# Shaping a minibinder against uroporphyrinogen-III synthase

The starting design is a 68-residue helical minibinder set against uroporphyrinogen-III synthase from Bacteroidales. All structures and binding effects described here come from computer prediction, not laboratory measurement.

Target sequence: MSMSRIKKILISQPAPLMANPYTEVAEKYQVELDYKQFIRVETVAAKEFRQQRINPLDYTAIIFTSRTAILHFFTLMKEMRISVPDTMKYYCSSEMSAPYLQKFVNYRKRKVFFSPTGRTEDLVKVITKHKSEKYLLPVAEEHSDKLSDLLTEAGIDYTKSVMYRTIPRELELEKPLPYDMIIFFSPIGITSLFENVPDFKQEDMIIATVGPKTALRAEELGLRVDIKSTGSRQDPPMPELLSNYLAEQEG

Starting binder: MKFEEYKKEFIKALKEKGFINDSVTLKELINDIDEDDNYDDLYEKASNEEGYQLMYFYEAYQVQKRKE

Co-folded model of the target and the binder:
């Protein structure tokens, strides 16, 4: 008659800045939430960058698709001891990137351009108005080809360069893990679990995944996925699935 | 908290962390979330600090939308 239920859940992301649907579900079902970031982004090594045979000073403009791209480009420039000239122009996927870019450059409004909507197509429209530039496009090791395909179709002079990658994060985890459930958000998060706990045995632990690629990776590595969210905006989000799961466990 | 209040508090929290500046509007933030990109593109954007917070907001937005 005593019902031993899920009491502690690990969310494999950093903590949210404010209360959200996860914290509401946790309060309703008297569940403790913990947060640990299972993945991180690293700048490619200077040696690896040099093998691409790209000199950033040969370019007149840089296309930044994210704050992450901004960070790792300038991290790499610092490591290479390259001073980016004041004449460099910057094309950012959204205005959200502008305050972050200002941390790295003595920014002037006329040298920074933005997509007004954040959409890739609209960024390309902005770039198309300035075809005379020679563009450098920093990318992650794994990335969508959507932007580069559109740039190619528009006849833009650009060069892709891999400058960062997502990798498993080293974690300090208790043994045995003190969680009844872990929620994963990426395939690399699943890889990170096994890198940090090579002898992991799932047994009764509940595994929840967001996105079909995350679920597939979990199953490939031998996990039973108990809660699957598609990650699609048309389908129930993870907090709703979690709430339904916890409600069923109570009765 | 009503969702409009939640949006305002979320934008305030992002500004306090230095993730966005005062020029970002609620319309621009919603457009970033409602883009018709495939899931992999959204997840790539969520692989850093501000991206994780936007994914938390995205999930909150979806919960609200499904109540309507």
């Amino acid at each position: 008659m005593s019902m031993s239920r899920i009491k502690k859940i690990l969310i494999s992301q950093p903590a949210p800045l404010m209360a959200n649907p996860y914290t509401e579900v946790a309060e309703k079902y008297q569940v403790e939430l913990d947060y640990k970031q299972f993945i991180r982004v690293e700048t490619v090594a200077a040696k690896e960058f040099r093998q691409q045979r790209i000199n950033p000073l040969d370019y007149t403009a840089i296309i930044f698709t994210s704050r992450t791209a901004i960070l790792h480009f300038f991290t790499l420039m610092k490591e290479m001891r390259i001073s980016v000239p004041d004449t460099m122009k910057y094309y950012c996927s959204s205005e959200m990137s502008a305050p972050y870019l200002q941390k790295f450059v003595n920014y002037r409004k006329r040298k920074v351009f933005f997509s007004p909507t954040g959409r890739t197509e609209d960024l390309v429209k902005v770039i198309t108005k300035h075809k005379s530039e020679k563009y450098l496009l920093p990318v992650a090791e794994e990335h969508s080809d959507k932007l580069s395909d559109l740039l190619t179709e528009a006849g833009i002079d650009y060069t892709k360069s891999v400058m960062y990658r997502t990798i498993p994060r080293e974690l300090e985890l208790e043994k045995p893990l003190p969680y009844d459930m872990i929620i994963f958000f990426s395939p690399i998060g699943i890889t990170s679990l096994f890198e940090n706990v090579p002898d992991f045995k799932q047994e009764d632990m509940i595994i929840a995944t967001v996105g079909p690629k995350t679920a597939l990776r979990a199953e490939e590595l031998g996990l039973r996925v108990d809660i699957k969210s598609t990650g699609s905006r048309q389908d129930p989000p993870m907090p709703e699935l979690l709430s339904n799961y916890l409600a069923e466990q109570e009765g | 908290m009503k969702f409009e209040e939640y949006k305002k508090e979320f934008i305030k929290a992002l500004k306090e962390k230095g993730f966005i500046n005062d020029s970002v509007t609620l319309k621009e933030l919603i457009n970033d979330i409602d883009e018709d990109d495939n899931y992999d593109d959204l997840y790539e954007k969520a692989s850093n600090e501000e991206g994780y917070q936007l994914m938390y907001f995205y999930e909150a937005y979806q919960v609200q939308k499904r109540k309507e």

The binder's first helix rests on target Leu17 and Met18. Its third reaches target Phe185, Ser186 and Lys213, while its fourth runs from target Gln13 past Pro21 to Glu240. Each variant changes the binder and is compared with the incumbent, the best design so far.

## Variant 1

What does Tyr43Gln/Gln53Ala do? Tyr43 lies against target Phe185 and Ser186; Gln53 hydrogen-bonds to the target backbone at Ala15 and Leu17.

Prediction: The variant is far inferior by the score. Gln43 only grazes the target, Ala53 loses steady contact, and the binder shifts. Either the missing ring or the missing hydrogen bonds could be responsible.

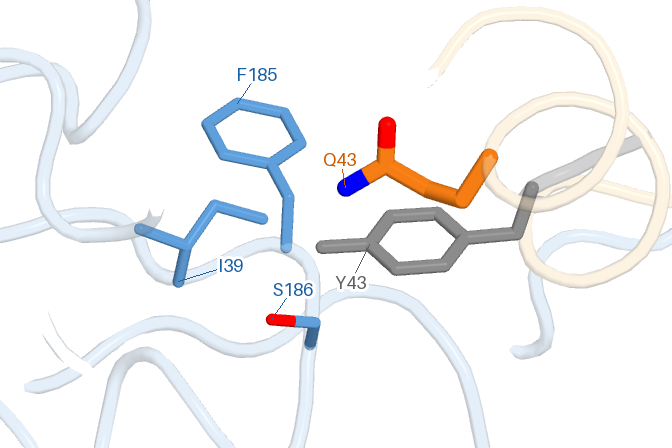
Tyr43Gln near target Ile39, Phe185 and Ser186, with the old side chain gray, the new orange and the target blue. Only one of the repeated predictions is pictured each time, with dashes for its possible hydrogen bonds; the discussion ignores those that don't recur across predictions.

## Variant 2

How does Phe19Val/Ile20Met fare? The backbone of Phe19, in a loop, hydrogen-bonds to target Arg67, and Ile20 brushes target Met96.

Prediction: It comes out behind. Val19 meets target Leu17 instead of Arg67, Met20 finds no steady partner, and binder Asp40 stops packing against target Lys213. The two changes cannot be judged separately.

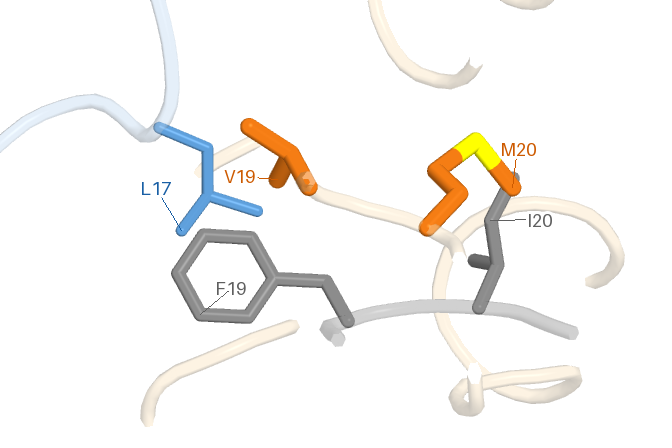
Phe19Val/Ile20Met near target Leu17, with the old binder overlaid on the new pose.

## Variant 3

What follows from Ser47Val/Glu59Ala? Ser47, in helix 3, skims target Val41. Glu59, in helix 4, hydrogen-bonds to target Tyr22 and touches Pro239.

Prediction: The pair comes out ahead and is carried forward as the incumbent. Val47 nestles against target Ile39 and Val41, while Ala59 keeps only Pro239. Both put nonpolar side chains beside nonpolar surface, which plausibly outweighs the lost hydrogen bond, though neither is tested alone.

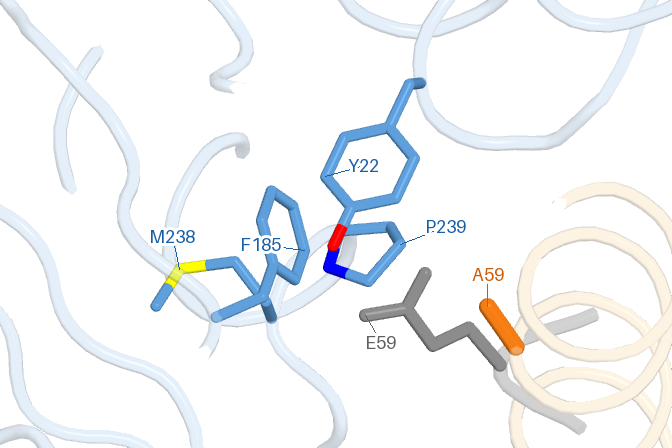
Glu59Ala near target Tyr22, Phe185, Met238 and Pro239.

## Variant 4

How does the binder take Val24Tyr/Gln62Tyr? Val24 has no steady target partner. Gln62 rests on target Pro237 and hydrogen-bonds to the backbone of Ser232.

Prediction: The pair is predicted to be very harmful. No reliable binding arrangement emerges, so there are no contacts to explain the result.

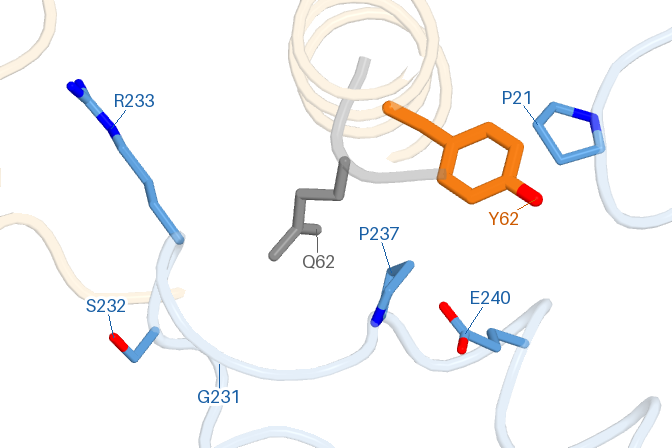
Gln62Tyr near target Ser232, Arg233 and Pro237.

## Variant 5

What is the effect of Asn21Ser/Tyr43Phe? Asn21 touches target Pro99. Tyr43 now hydrogen-bonds to target Gln13 as well as covering Phe185 and Ser186.

Prediction: This variant is inferior by the score. Ser21 stays on Pro99, while Phe43, lacking the hydroxyl, loses the hydrogen bond and settles against target Ile39 and Ser186. Either change could carry the cost.

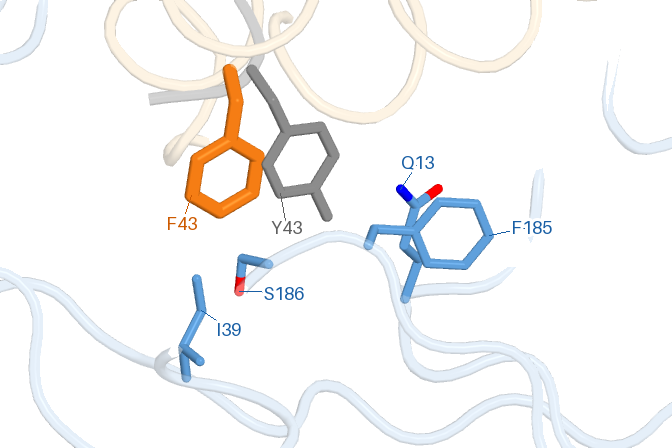
Tyr43Phe near target Gln13, Ile39, Phe185 and Ser186.

## Variant 6

What does Glu28Phe do? Glu28, in helix 2, sits close to target Glu95, another negative charge.

Prediction: It is superior by the score and becomes the incumbent. The binder shifts, and Phe28 lies across target Ser94, Met96 and Thr117. The likely benefit is twofold: a repulsion disappears, and a ring covers uncharged surface that includes a greasy methionine.

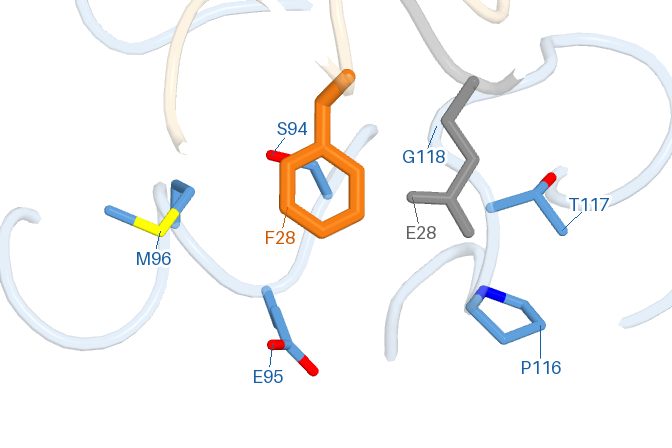
Glu28Phe near target Ser94, Glu95, Met96 and Thr117, with the old binder overlaid.

## Variant 7

Where does Phe19Trp lead? In the incumbent, Phe19 leans on target Leu17.

Prediction: The change is predicted to be harmful. Trp19 keeps that partner and gains no other, while helix 1 rearranges and binder Leu14 leaves target Leu17. The larger ring may crowd this corner.

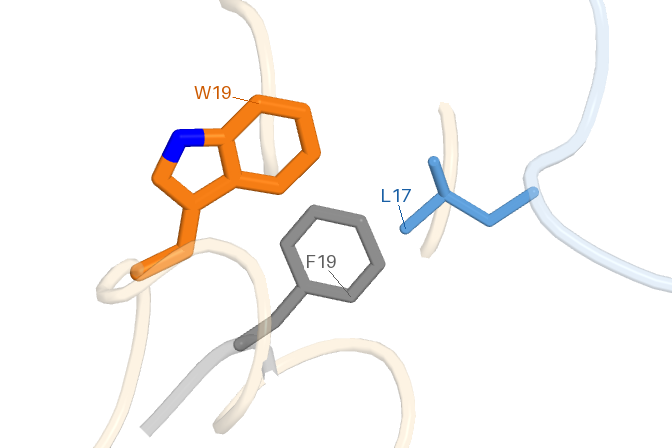
Phe19Trp beside target Leu17, with the old binder overlaid.

## Variant 8

How does Val24Tyr/Glu35Asp compare? Val24 now sits against target Met96, and Glu35, in a loop, grazes target Arg233.

Prediction: It comes out behind. Tyr24 hydrogen-bonds to target Glu95, and Asp35 forms a salt bridge with target Arg119. These polar gains apparently fail to offset leaving Met96 and rearranging helix 1.

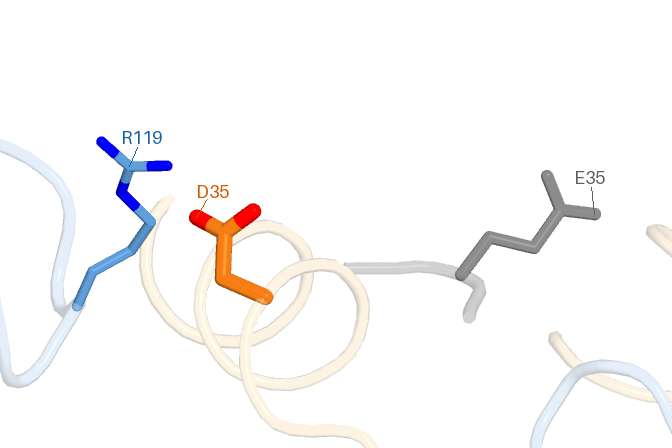
Glu35Asp beside target Arg119, with the old binder overlaid.

## Variant 9

What comes of Ala13Leu/Gln62Tyr? Ala13, in helix 1, touches target Met18, and Gln62 touches target Pro237.

Prediction: The variant falls far behind. Leu13 adds target Leu17 and Tyr62 adds target Arg233, but the binder shifts and its Leu14 loses target Leu17 and Met18. Extra bulk at either position may unseat it.

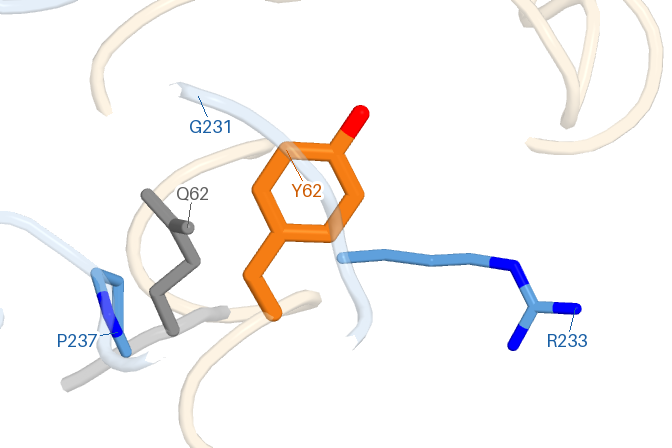
Gln62Tyr near target Gly231, Arg233 and Pro237, with the old binder overlaid.

## Variant 10

What happens with Ile33Val/Tyr43Phe? Ile33, in a loop, brushes target Arg119. Tyr43 covers target Ile39, Phe185 and Ser186.

Prediction: The pair is far inferior by the score. The binder moves, Val33's backbone hydrogen-bonds to target Arg233, and Phe43 retains only Phe185. Disturbed seating is a plausible cause, but it cannot be assigned to either change.

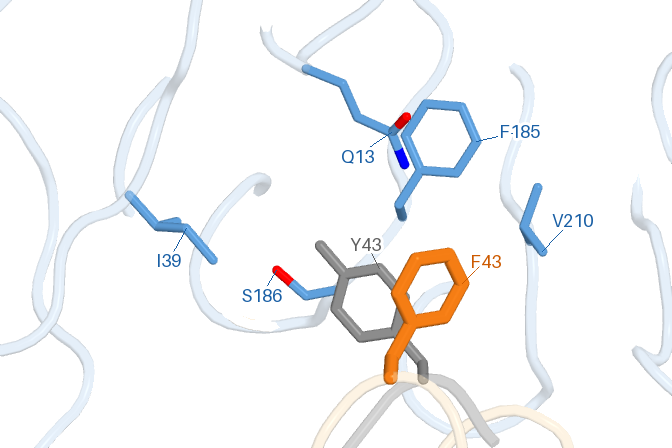
Tyr43Phe near target Ile39, Phe185, Ser186 and Val210.

## Variant 11

What does Asp40Glu do? Asp40, in helix 3, forms a salt bridge with target Lys213.

Prediction: This change is predicted to be very harmful. Glu40 touches target Gly211 and Lys213 and hydrogen-bonds to Thr214 and the Lys213 backbone, but the salt bridge is gone and the binder shifts. With the charge unchanged, the added length probably misplaces the carboxylate.

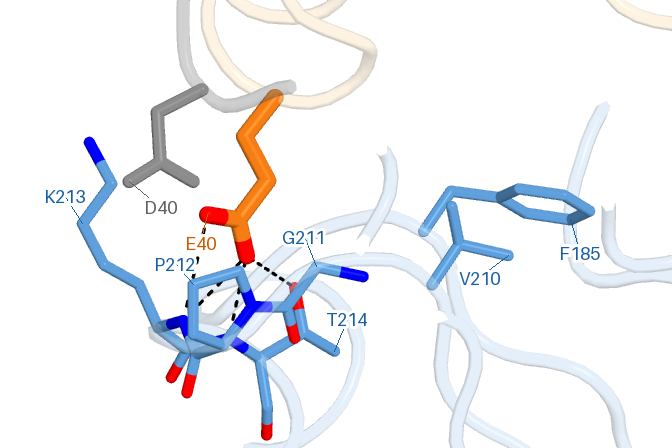
Asp40Glu near target Gly211, Lys213 and Thr214.

## Variant 12

How does Val24Tyr fare alone? Val24 rests on target Met96.

Prediction: It is inferior by the score. Tyr24 lies against target Glu95 instead, and helix 1 rearranges. A compact nonpolar side chain seems to suit this spot better than a large ring.

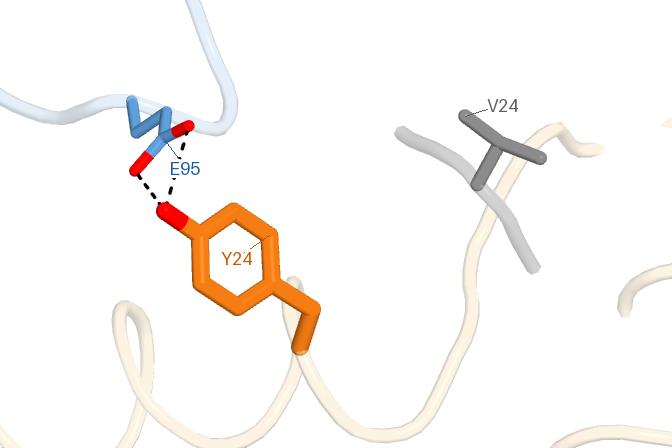
Val24Tyr beside target Glu95, with the old binder overlaid.

## Variant 13

And Glu35Asp alone? Glu35 makes only glancing contact with target Arg233.

Prediction: The variant comes out behind. Asp35 has no steady partner, and binder Asp22 and Asp32 stop packing against target Leu17 and Arg119, respectively. The cost may be indirect, through the loop's shape; the contacts do not settle it.

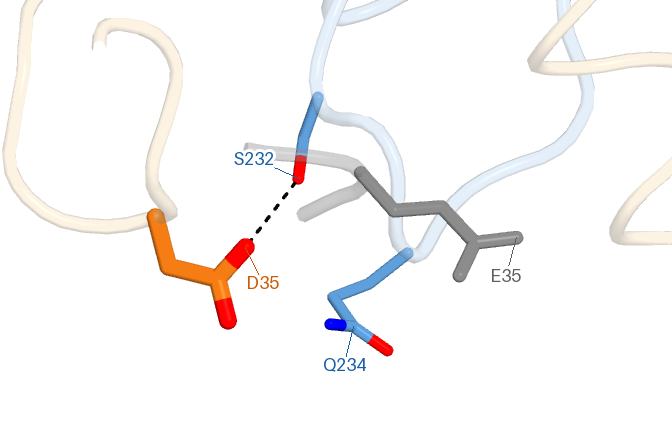
Glu35Asp near target Ser232 and Gln234, with the old binder overlaid.

## Variant 14

What is the effect of Ile20Val/Tyr43Phe? Ile20 has no steady target contact, while Tyr43 covers target Ile39, Phe185 and Ser186.

Prediction: The pair is predicted to be harmless, roughly tying the incumbent, which stays. Val20 remains off the target, and Phe43 keeps the tyrosine's partners. The hydroxyl looks dispensable here, suggesting that the accompanying changes or the setting mattered in variants 5 and 10.

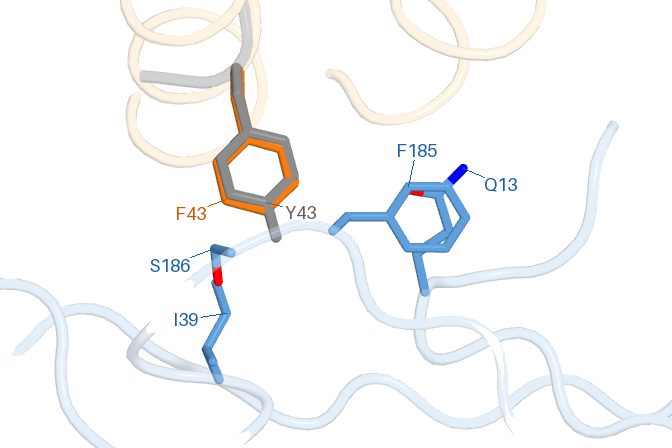
Tyr43Phe near target Gln13, Ile39, Phe185 and Ser186.

## Variant 15

How does Asn21Ser/Gln62Tyr compare? Asn21 now lacks a steady target partner, and Gln62 rests on target Pro237.

Prediction: It comes out far behind. Ser21 stays clear of the target, Tyr62 adds target Arg233, and binder Asn31 loses its hydrogen bonds to target Thr117 and Arg119. Every variant carrying Tyr62 has fallen steeply, which makes it a suspect, although it never appears alone.

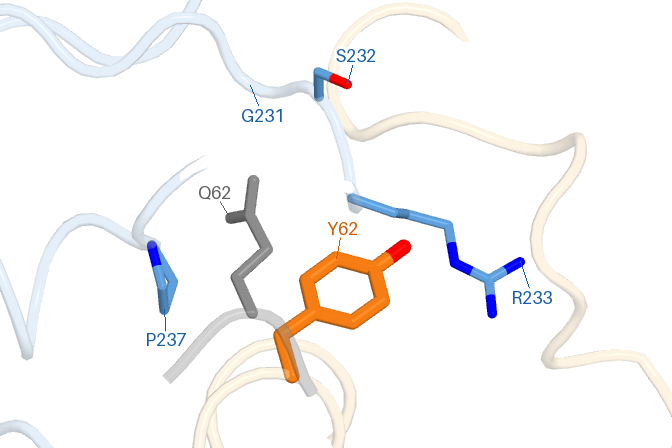
Gln62Tyr near target Gly231, Ser232, Arg233 and Pro237.

## Variant 16

What follows from Tyr43Ile/Asn48Thr? Tyr43 spans target Ile39, Phe185 and Ser186, and the backbone of Asn48 hydrogen-bonds to target Thr68.

Prediction: The variant is far inferior by the score. Ile43 just skims Phe185 and Ser186, and Thr48 scarcely reaches Thr68. Isoleucine probably cannot span the patch as a ring does, though the lost hydrogen bond may also count.

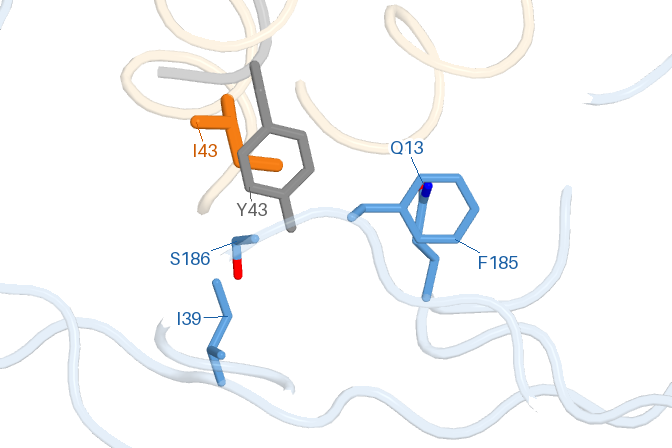
Tyr43Ile near target Ile39, Phe185 and Ser186.

## Variant 17

What does Asp32Leu do? Asp32, in helix 2, touches target Gly118 and Arg119, hydrogen-bonds to Thr120 and forms a salt bridge with Lys146, but also sits near the like-charged Glu121.

Prediction: The change is predicted to be harmful. Leu32 only brushes target Ser94, Met96 and Gly118. Removing a repulsion apparently does not repay the loss of the polar network.

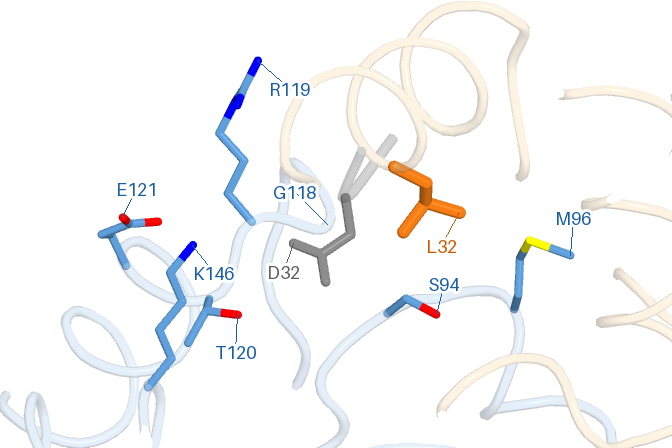
Asp32Leu near target Gly118, Arg119, Thr120, Glu121 and Lys146.

## Variant 18

How does Phe10Val/Ala60Val fare? Phe10, in helix 1, lies on target Met18; Ala60, in helix 4, lies on target Pro21.

Prediction: The pair lands far behind. Val10 loses steady contact, and Val60 adds target Asn20 while binder Val63 leaves target Pro239. Lost cover on Met18, crowding beneath helix 4, or both may be responsible.

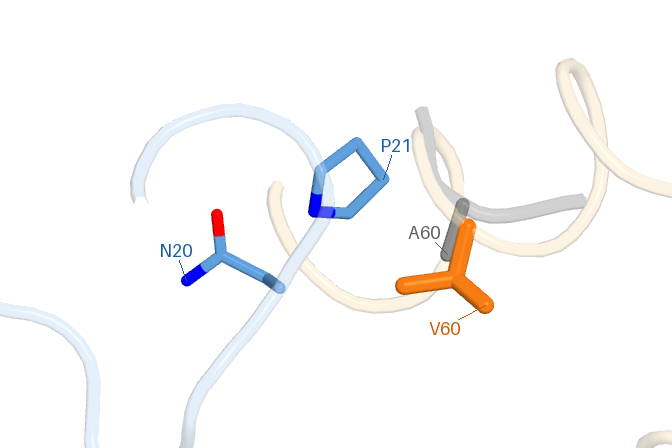
Ala60Val beside target Asn20 and Pro21.

## What this target wants

The best design is variant 6, carrying Glu28Phe/Ser47Val/Glu59Ala. It is far superior to the start by the score, and its interface is predicted with confidence.

Final binder: MKFEEYKKEFIKALKEKGFINDSVTLKFLINDIDEDDNYDDLYEKAVNEEGYQLMYFYAAYQVQKRKE

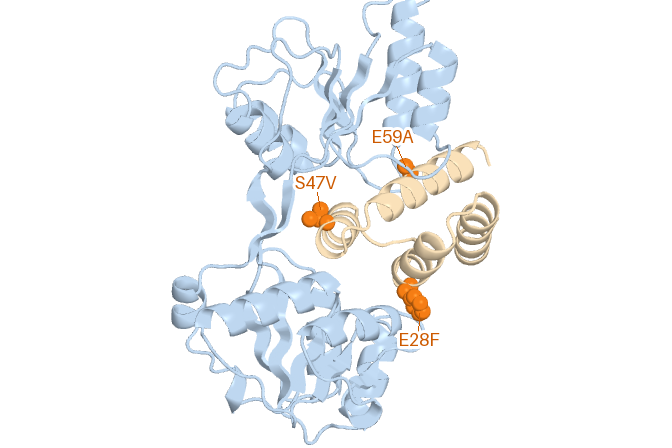
The final complex, with the target pale blue, the binder pale orange and side chains that differ from the start as orange spheres.

The predictions favor nonpolar cover around target Met96, supplied by binder Phe28 and the compact Val24, and an aromatic ring at binder position 43 over target Ile39, Phe185 and Ser186. Binder Val47 and Ala59 are favored as a pair. On less direct evidence, binder Phe10, Leu14 and Phe19 are worth keeping against target Leu17 and Met18, as are Gln53 and Tyr56 along the target loop from Gln13 to Leu17.

At the polar sites, the predictions favor short acidic side chains: binder Asp32 at target Thr120 and Lys146, and binder Asp40 at target Lys213.

They argue against an acid facing target Glu95, larger side chains at binder positions 19, 24 and 40, and shortening binder Glu35. Added bulk at binder positions 13, 60 and 62 is also suspect, though seen only in pairs. New contacts are no guarantee of better predicted binding when they displace those already in place.